User: The target is the 50S ribosomal protein L7ae from a Clostridiales bacterium: MSRNEKIAAYLGFSVKSRKIVYGYESVIATGKRLYLVLCDNELAENSFKKVMRYAEIKQIPVRKMASLSDYFGGKAIKCVGLAEENLASAVVKELNKQSEVGTDE
The starting binder is an antibody Fv: VH: QVQLQQSGAELAKPGASVNLSCKASGYSFTFSLIHWVKQRPGQGLEWIGYIFAQFGIVSYNQQFKDKATLTADKSSSTAYMQLSRLTYEDSSVYYCAREELSPFGIYHPLEVWGTGTTVTVSS VL: DVLMTQIPLSLPVSLGDQASISCRSSQNVQDFFGENYLEWYLQKPGQSPKLLIYKVSNIFSGVPDRFSGSGSGTDFTLKISRVEAEDLGVYYCFQSSSDTETFGSGTKLEIK

Predicted starting complex, target first:
Amino acid sequence: MSRNEKIAAYLGFSVKSRKIVYGYESVIATGKRLYLVLCDNELAENSFKKVMRYAEIKQIPVRKMASLSDYFGGKAIKCVGLAEENLASAVVKELNKQSEVGTDE
Amino acid sequence: QVQLQQSGAELAKPGASVNLSCKASGYSFTFSLIHWVKQRPGQGLEWIGYIFAQFGIVSYNQQFKDKATLTADKSSSTAYMQLSRLTYEDSSVYYCAREELSPFGIYHPLEVWGTGTTVTVSS
Amino acid sequence: DVLMTQIPLSLPVSLGDQASISCRSSQNVQDFFGENYLEWYLQKPGQSPKLLIYKVSNIFSGVPDRFSGSGSGTDFTLKISRVEAEDLGVYYCFQSSSDTETFGSGTKLEIK
Repeated sequence: MSRNEKIAAYLGFSVKSRKIVYGYESVIATGKRLYLVLCDNELAENSFKKVMRYAEIKQIPVRKMASLSDYFGGKAIKCVGLAEENLASAVVKELNKQSEVGTDE
Repeated sequence: QVQLQQSGAELAKPGASVNLSCKASGYSFTFSLIHWVKQRPGQGLEWIGYIFAQFGIVSYNQQFKDKATLTADKSSSTAYMQLSRLTYEDSSVYYCAREELSPFGIYHPLEVWGTGTTVTVSS
Repeated sequence: DVLMTQIPLSLPVSLGDQASISCRSSQNVQDFFGENYLEWYLQKPGQSPKLLIYKVSNIFSGVPDRFSGSGSGTDFTLKISRVEAEDLGVYYCFQSSSDTETFGSGTKLEIK
């Protein structure tokens, strides 16, 4: 499976298992323990600042990614929090992979 | 050709435990959920729970959480269910079934089923 | 917990009849996005259950198009336009869109 297909599977299972919080307002207000916050690159700057402040206080990693809403059937989802540690770590691992096609990064 | 091979029939006494196995072939075990389902003779289907084999993450029907324990062994592509403190009410056929975690929203939940393992609890 | 009730419990038919089986949930079984992950399975005598329909209305590969599914929220229906002998057995609905996963009570499709 490709990098993006693995991320889609991990996010899909997070949805099925109810180990996910949707939207930046819910993420910063949740009582659930979060292990990763994902933000769409196009999340509004004020919303992202609020997420970053929340994540700094809670010591939760934040990652930006392109087209986050595509993983949720095109719903307007620009931010999610993952509430299962293994799934969160697996997503971070896939996001950290680099291209080997010879272009400088 | 793609199958879930379940272990053979079990005969056990009340109070004992049994381990049932479900071996997968011909697909990625790690990106699958293995579900377990109980069916008493002449009765309907009861969902027990599933395991996500990649990380051993489980979900249980509340009625079975003190009865069943789900595990998986990635190296042998085998899922297991232990039934504990057996009673006569645990006498049933137990099925395993696979849900594939499909990328990009393609979803075929319980498309592959094992043939079932009969557990008989008697004194 | 979500209770899934099927009506009727037994449906006697003649071959070639139209058949309709109802599945009702005790709670709305939509996920956060409003999707209903409701499936229909057929268990023929002496066999494991087999998937017919997923996500309410999608016919699984290899299943004849005489099967159709519809519904939303708490009420779901499986229809068979012309019953054939191979369609006889027990039909179960199954939901996985809420916190629990639940089979319906079952509907036996049998010859009059």
Where does it sit?

Expert: Numbering sequentially along each chain, VH covers the target's helical Y10, F13, K16 and L87, while VL reaches K16, R18, Y22, F72 and K75. All structures and binding effects here come from computation rather than measurement. Each trial is compared with the reference, the best design so far.

User: The first trial pairs VH F52V with VL S97W. F52 packs against target F13 and L87; S97 has a backbone hydrogen bond to R18. What is the impact?

Expert: Predicted binding strength decreases. W97 keeps that bond and leans on R18, but V52 loses L87, and VH Y50 and I57 lose F13. Thinner hydrophobic packing may be responsible.

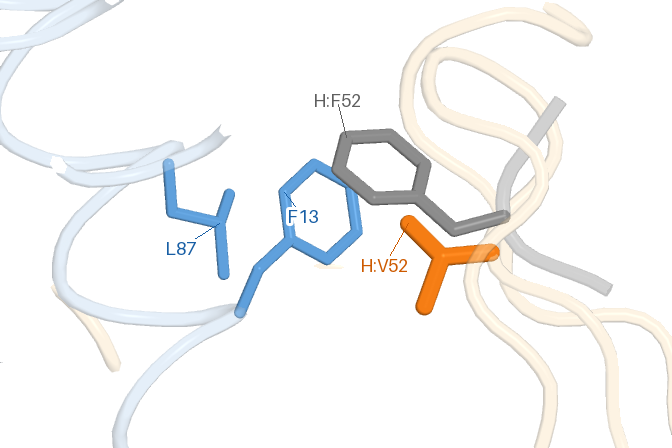
VH F52V beside target F13 and L87, with the old side chain gray, the new orange and target residues blue. Dashes in these pictures mark polar contacts in a single prediction; some don't hold up in repeat predictions, and the text doesn't count them.

User: VH Y50 rests on target F13 and K16; VH F104 has no lasting contact. Is Y50T with F104N predicted to bind better?

Expert: No, predicted far worse. T50 loses both contacts, N104 only grazes the target, and VL D99's salt bridge to R18 disappears. Threonine is probably too short to replace the ring.

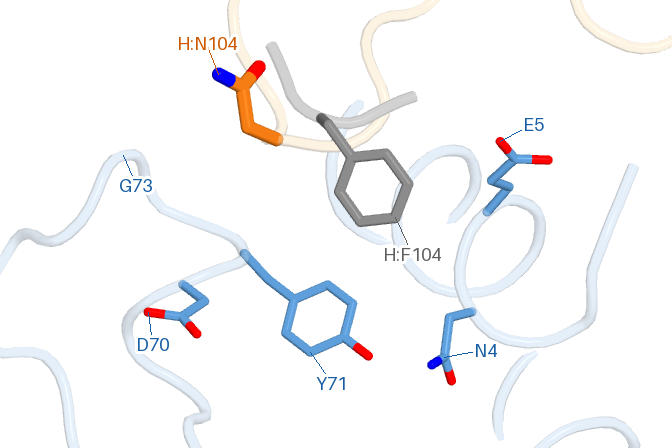
VH F104N near target D70, Y71 and G73.

User: VH S102 makes no steady contact. Does S102A weaken or strengthen the association?

Expert: It is predicted to strengthen it, and becomes the reference. A102 brushes target A8 and A9, and VH I57 gains L87. Dropping a hydroxyl may suit these nonpolar neighbors, though such faint contacts explain little.

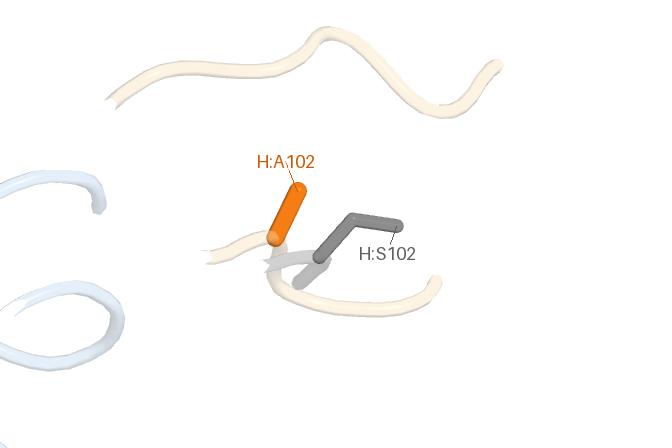
VH S102A, with no target residue close enough to draw.

User: VH F31 lies against target M1, K6, A9 and Y10. Is binding preserved, improved or reduced following F31N?

Expert: Reduced, in the prediction. N31 keeps only M1, suggesting that a small polar amide cannot cover this helix face as a ring does.

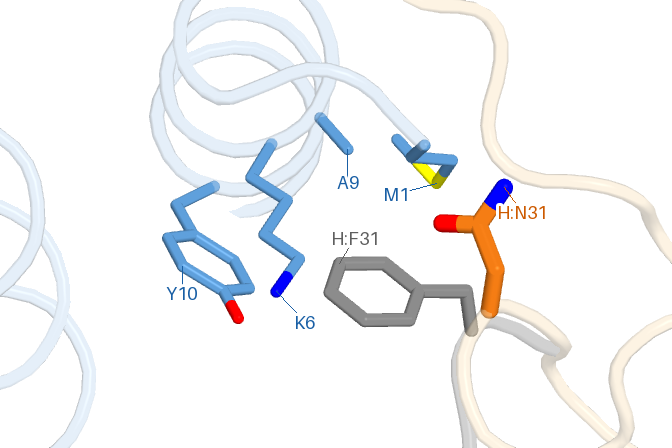
VH F31N with target M1, K6, A9 and Y10.

User: Does VH F31V, at the same spot, weaken or strengthen binding alongside VL F32W, whose original ring touches target Y22?

Expert: The pair is predicted to weaken it. W32 still meets Y22, while V31 retains only M1 and A9. Hydrophobicity without size seems insufficient at VH 31, although W32 could contribute.

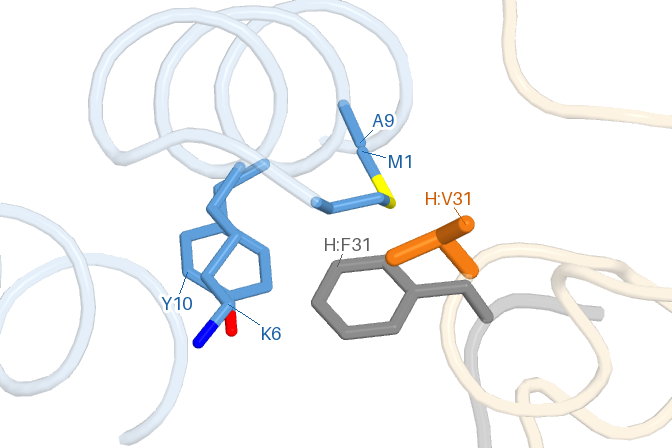
VH F31V with target M1, K6, A9 and Y10.

User: VH F55 contacts target Y10, N86, L87 and A90; VH I106 has no stable partner. What do F55L and I106Y do?

Expert: Predicted binding strength increases, and both join the reference. The pose shifts, L55 keeps all but N86, and Y106 hydrogen-bonds to G73's backbone. Leucine's fit or the new bond could help; their effects are not separated.

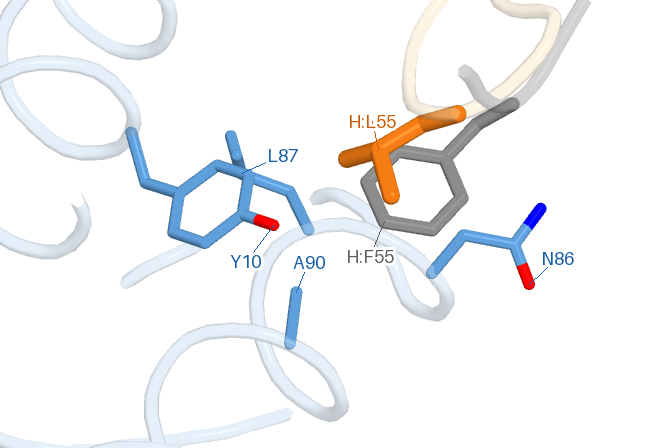
VH F55L among target Y10, N86, L87 and A90.

User: VH Y107 leans on target K16. Is Y107L predicted to be the better binder?

Expert: No, predicted comparable, so the reference stays. Leucine also touches K16, so the ring appears dispensable.

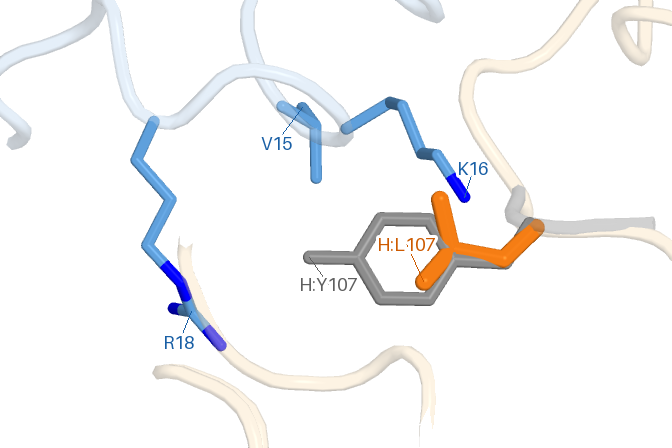
VH Y107L near target V15, K16 and R18.

User: VH L33 packs against target F13 and K16, and VL F33 against K75. How do VH L33F and VL F33Q affect the association?

Expert: They weaken it greatly in the model. Those contacts persist and VL Q33 hydrogen-bonds to F72's backbone, but the pose moves, and VH loses E99's packing on K16 and Y106's bond. Crowding at VH 33 or polarity at VL 33 could be the cause.

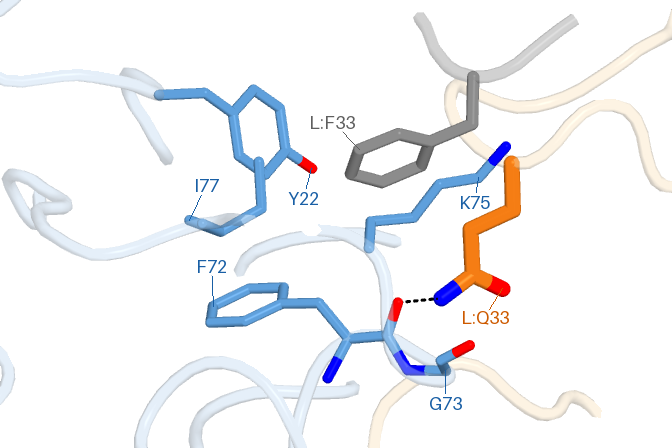
VL F33Q with target Y22, F72, G73, K75 and I77.

User: VH Y107 touches target K16, and VL D99 now only skims R18. How does binding fare following VH Y107F with VL D99T?

Expert: It is predicted to be preserved, and neither is kept. F107 stays on K16 and T99 grazes S17. VH Y106's bond disappears, so it may matter little.

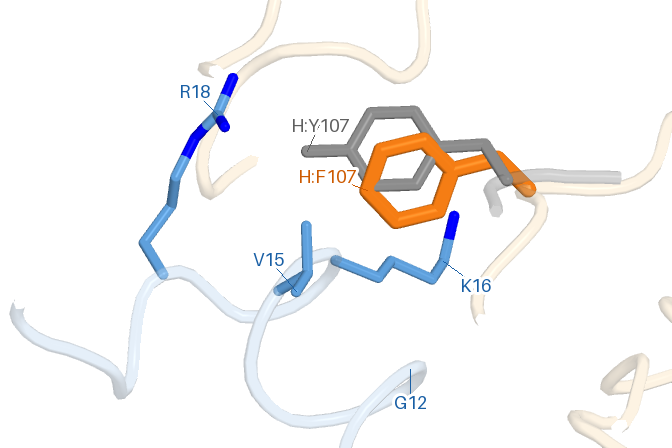
VH Y107F near target G12, V15, K16 and R18.

User: VL F32 rests on target Y22, and VL S98 brushes R18. Do F32V and S98H weaken or strengthen binding?

Expert: Neither; predicted binding is steady, and the reference stands. Valine still reaches Y22 and histidine only brushes R18, so a smaller hydrophobe seems adequate at VL 32.

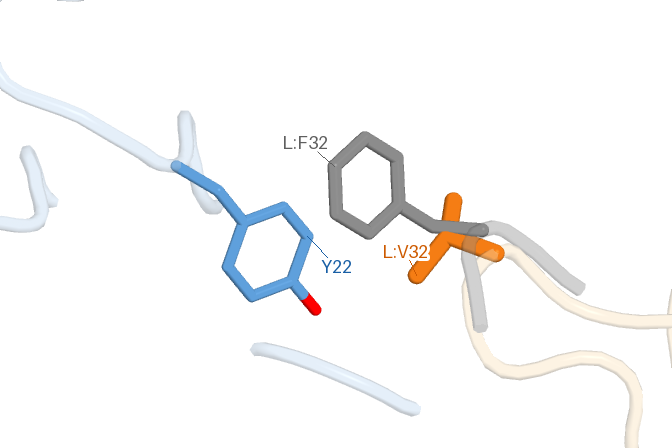
VL F32V beside target Y22.

User: VL E101 forms a salt bridge with target K16. What is the impact of E101Q?

Expert: Predicted binding strength is essentially unaffected, so E101 stays. Glutamine hydrogen-bonds to K16, which apparently substitutes for the charge pairing.

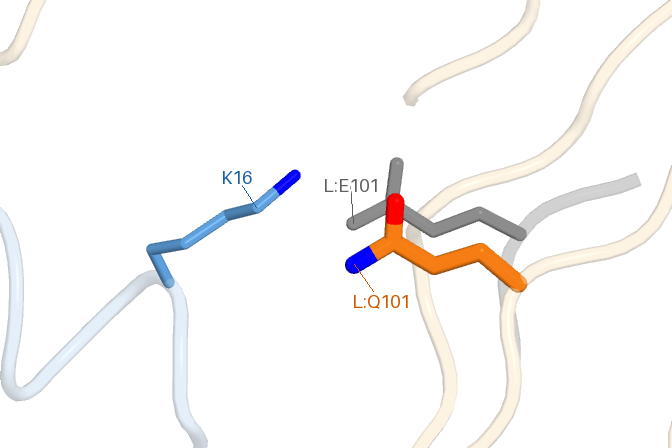
VL E101Q beside target K16.

User: VL F33 touches target K75, while VL Y37 has no persistent contact. Is F33L with Y37R predicted to bind better?

Expert: Yes, predicted better, and this becomes the reference. The pose shifts, L33 contacts F72 and K75, and VL F32 gains K75 and I77, while VH Y106's bond is lost. Closer packing may outweigh R37's positive charge sitting near K16, but neither substitution is isolated.

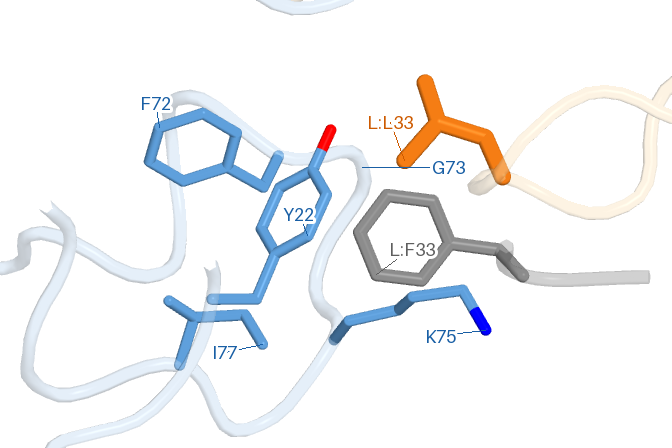
VL F33L with target Y22, F72, G73, K75 and I77.

User: VH Y107 now lacks steady contact, and VL F32 covers target Y22, K75 and I77. Do VH Y107R and VL F32G weaken or strengthen the association?

Expert: They are predicted to do neither, and are not kept. R107 finds no partner and G32 only skims R18 and Y22. Compensation is plausible: VL Q30 gains a backbone hydrogen bond to R18, VL L33 reaches V15, and VL R37 no longer sits near K16.

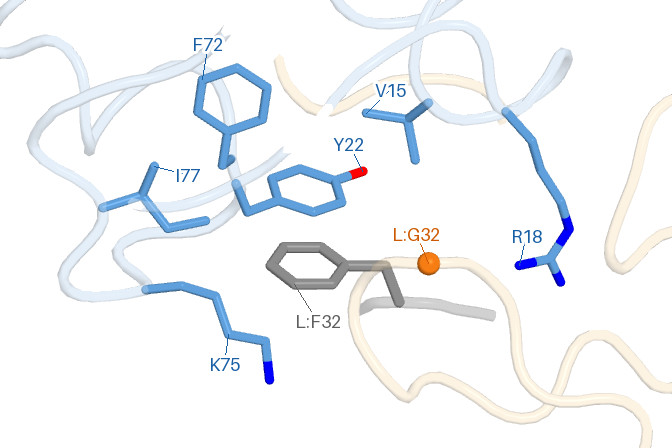
VL F32G near target R18, Y22, K75 and I77.

User: VH F31 still spans target M1, K6, A9 and Y10, and VH L33 meets F13 and K16. What happens to binding following VH F31S with VH L33F?

Expert: It is sharply reduced in the prediction. S31 has no lasting contact, F33 keeps only F13, and VH Q54 loses its packing on Y10. Stripping the helix of its cover probably hurts, and the bulkier F33 may add to that.

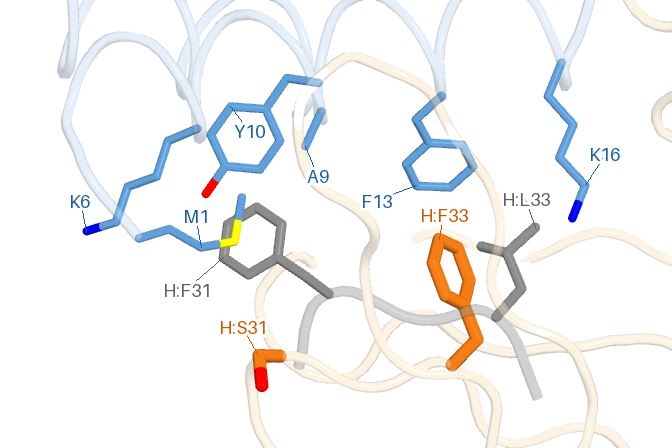
VH F31S and L33F with target M1, K6, A9, Y10, F13 and K16.

User: VH Y50 contacts target F13 and K16; VL F32 contacts Y22, K75 and I77. Do VH Y50N and VL F32W weaken or strengthen binding?

Expert: They weaken predicted binding. W32 adds V15 and F72, but N50 loses both partners, and VL D99's bridge to R18 breaks. The resemblance to Y50T points to the missing tyrosine, though neither is tested alone.

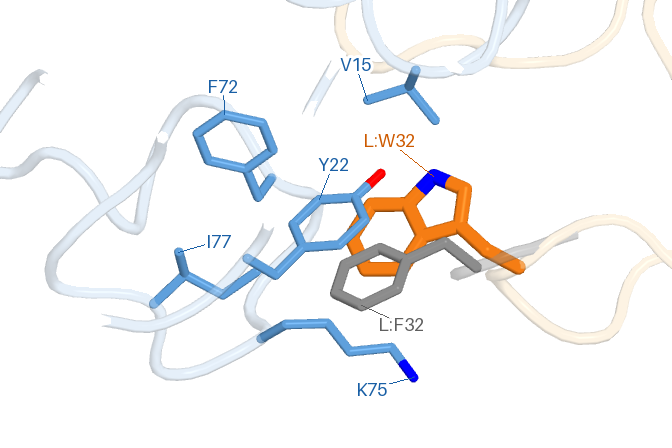
VL F32W with target V15, Y22, F72, K75 and I77.

User: VH F31 lies along target M1, K6, A9 and Y10, and VH L101 touches F13. What is the impact of F31Y with L101M?

Expert: Predicted binding strength barely moves, leaving the reference in place. Y31 keeps that footprint and hydrogen-bonds to Y10; M101 adds K16. Retaining the ring seems to count more than adding a hydroxyl.

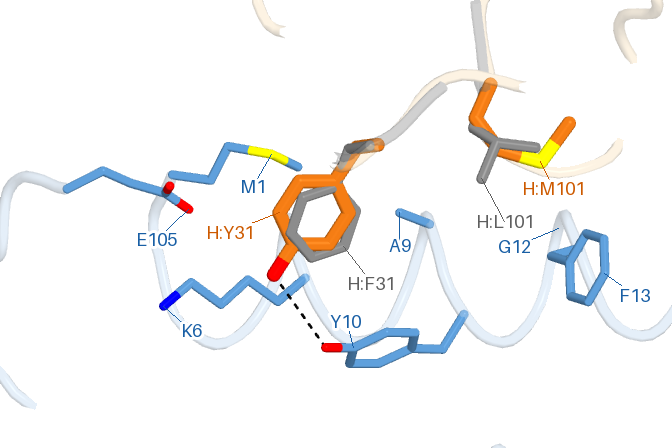
VH F31Y and L101M with target M1, K6, A9, Y10 and F13.

User: VH Q54 packs against and hydrogen-bonds to target Y10. Is Q54V predicted to bind better when paired with VH L101M, next to F13?

Expert: No, predicted comparable, and neither is adopted. V54 hardly reaches Y10, while M101 touches G12 and F13. Either the bond is minor or methionine offsets its loss.

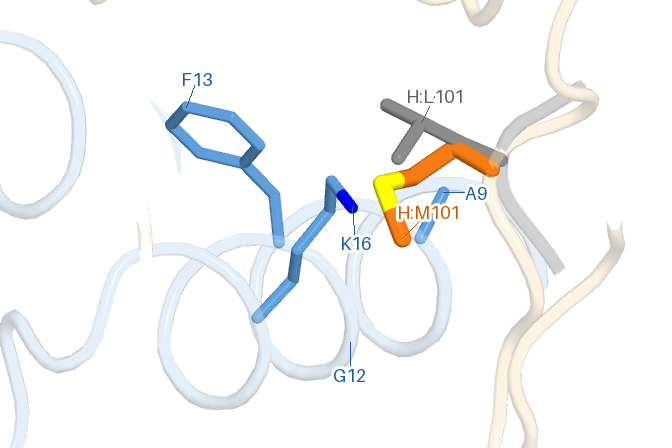
VH L101M near target A9, G12, F13 and K16.

User: VL S97 has its backbone hydrogen bond to target R18, and VH L101 rests on F13. How do VL S97L and VH L101M affect the association?

Expert: They are predicted to leave it similar, so the reference holds. L97 only grazes R18, and M101 again meets G12 and F13. Both positions appear tolerant.

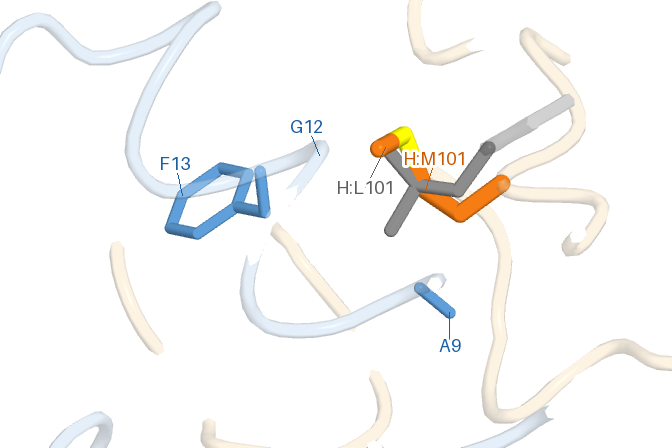
VH L101M near target A9, G12 and F13.

User: Which design is best overall?

Expert: The one carrying VH S102A, F55L and I106Y with VL F33L and Y37R. Its modelled interface is confident, and it is predicted to bind far better than the start: VH: QVQLQQSGAELAKPGASVNLSCKASGYSFTFSLIHWVKQRPGQGLEWIGYIFAQLGIVSYNQQFKDKATLTADKSSSTAYMQLSRLTYEDSSVYYCAREELAPFGYYHPLEVWGTGTTVTVSS VL: DVLMTQIPLSLPVSLGDQASISCRSSQNVQDFLGENRLEWYLQKPGQSPKLLIYKVSNIFSGVPDRFSGSGSGTDFTLKISRVEAEDLGVYYCFQSSSDTETFGSGTKLEIK

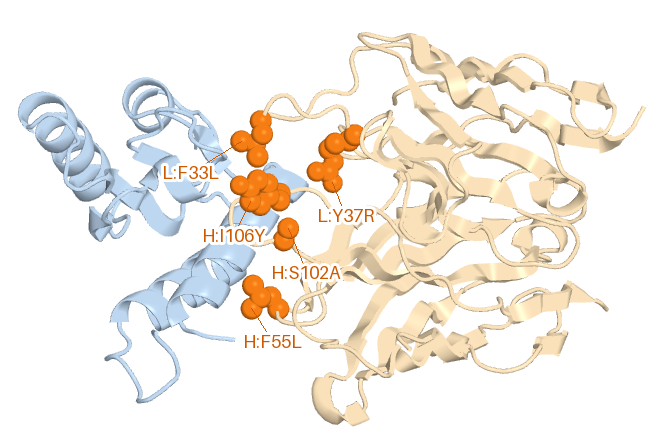
The final complex, with the target pale blue, the binder pale orange and side chains changed from the start as orange spheres.

User: What does this target want from a binder?

Expert: The predictions favor broad hydrophobic cover of its helix from K6 to K16. That means an aromatic ring at VH 31 over A9 and Y10, with VH L33, Y50 and F52 around F13, and leucine or methionine at VH 101. Alanine is preferred to serine at VH 102. Leucines at VH 55, facing L87, and VL 33, facing F72 and K75, belong to favorable pairs with VH Y106 and VL R37, respectively.

Target K16 pairs with VH E99 and VL E101, where glutamine also serves. VH 107, VL 32 and the VL loop beside R18 look more forgiving.

The predictions argue against small side chains at VH 31. From paired substitutions only, they also disfavor shrinking VH 50 or 52, enlarging VH 33 to phenylalanine, and the design with glutamine at VL 33.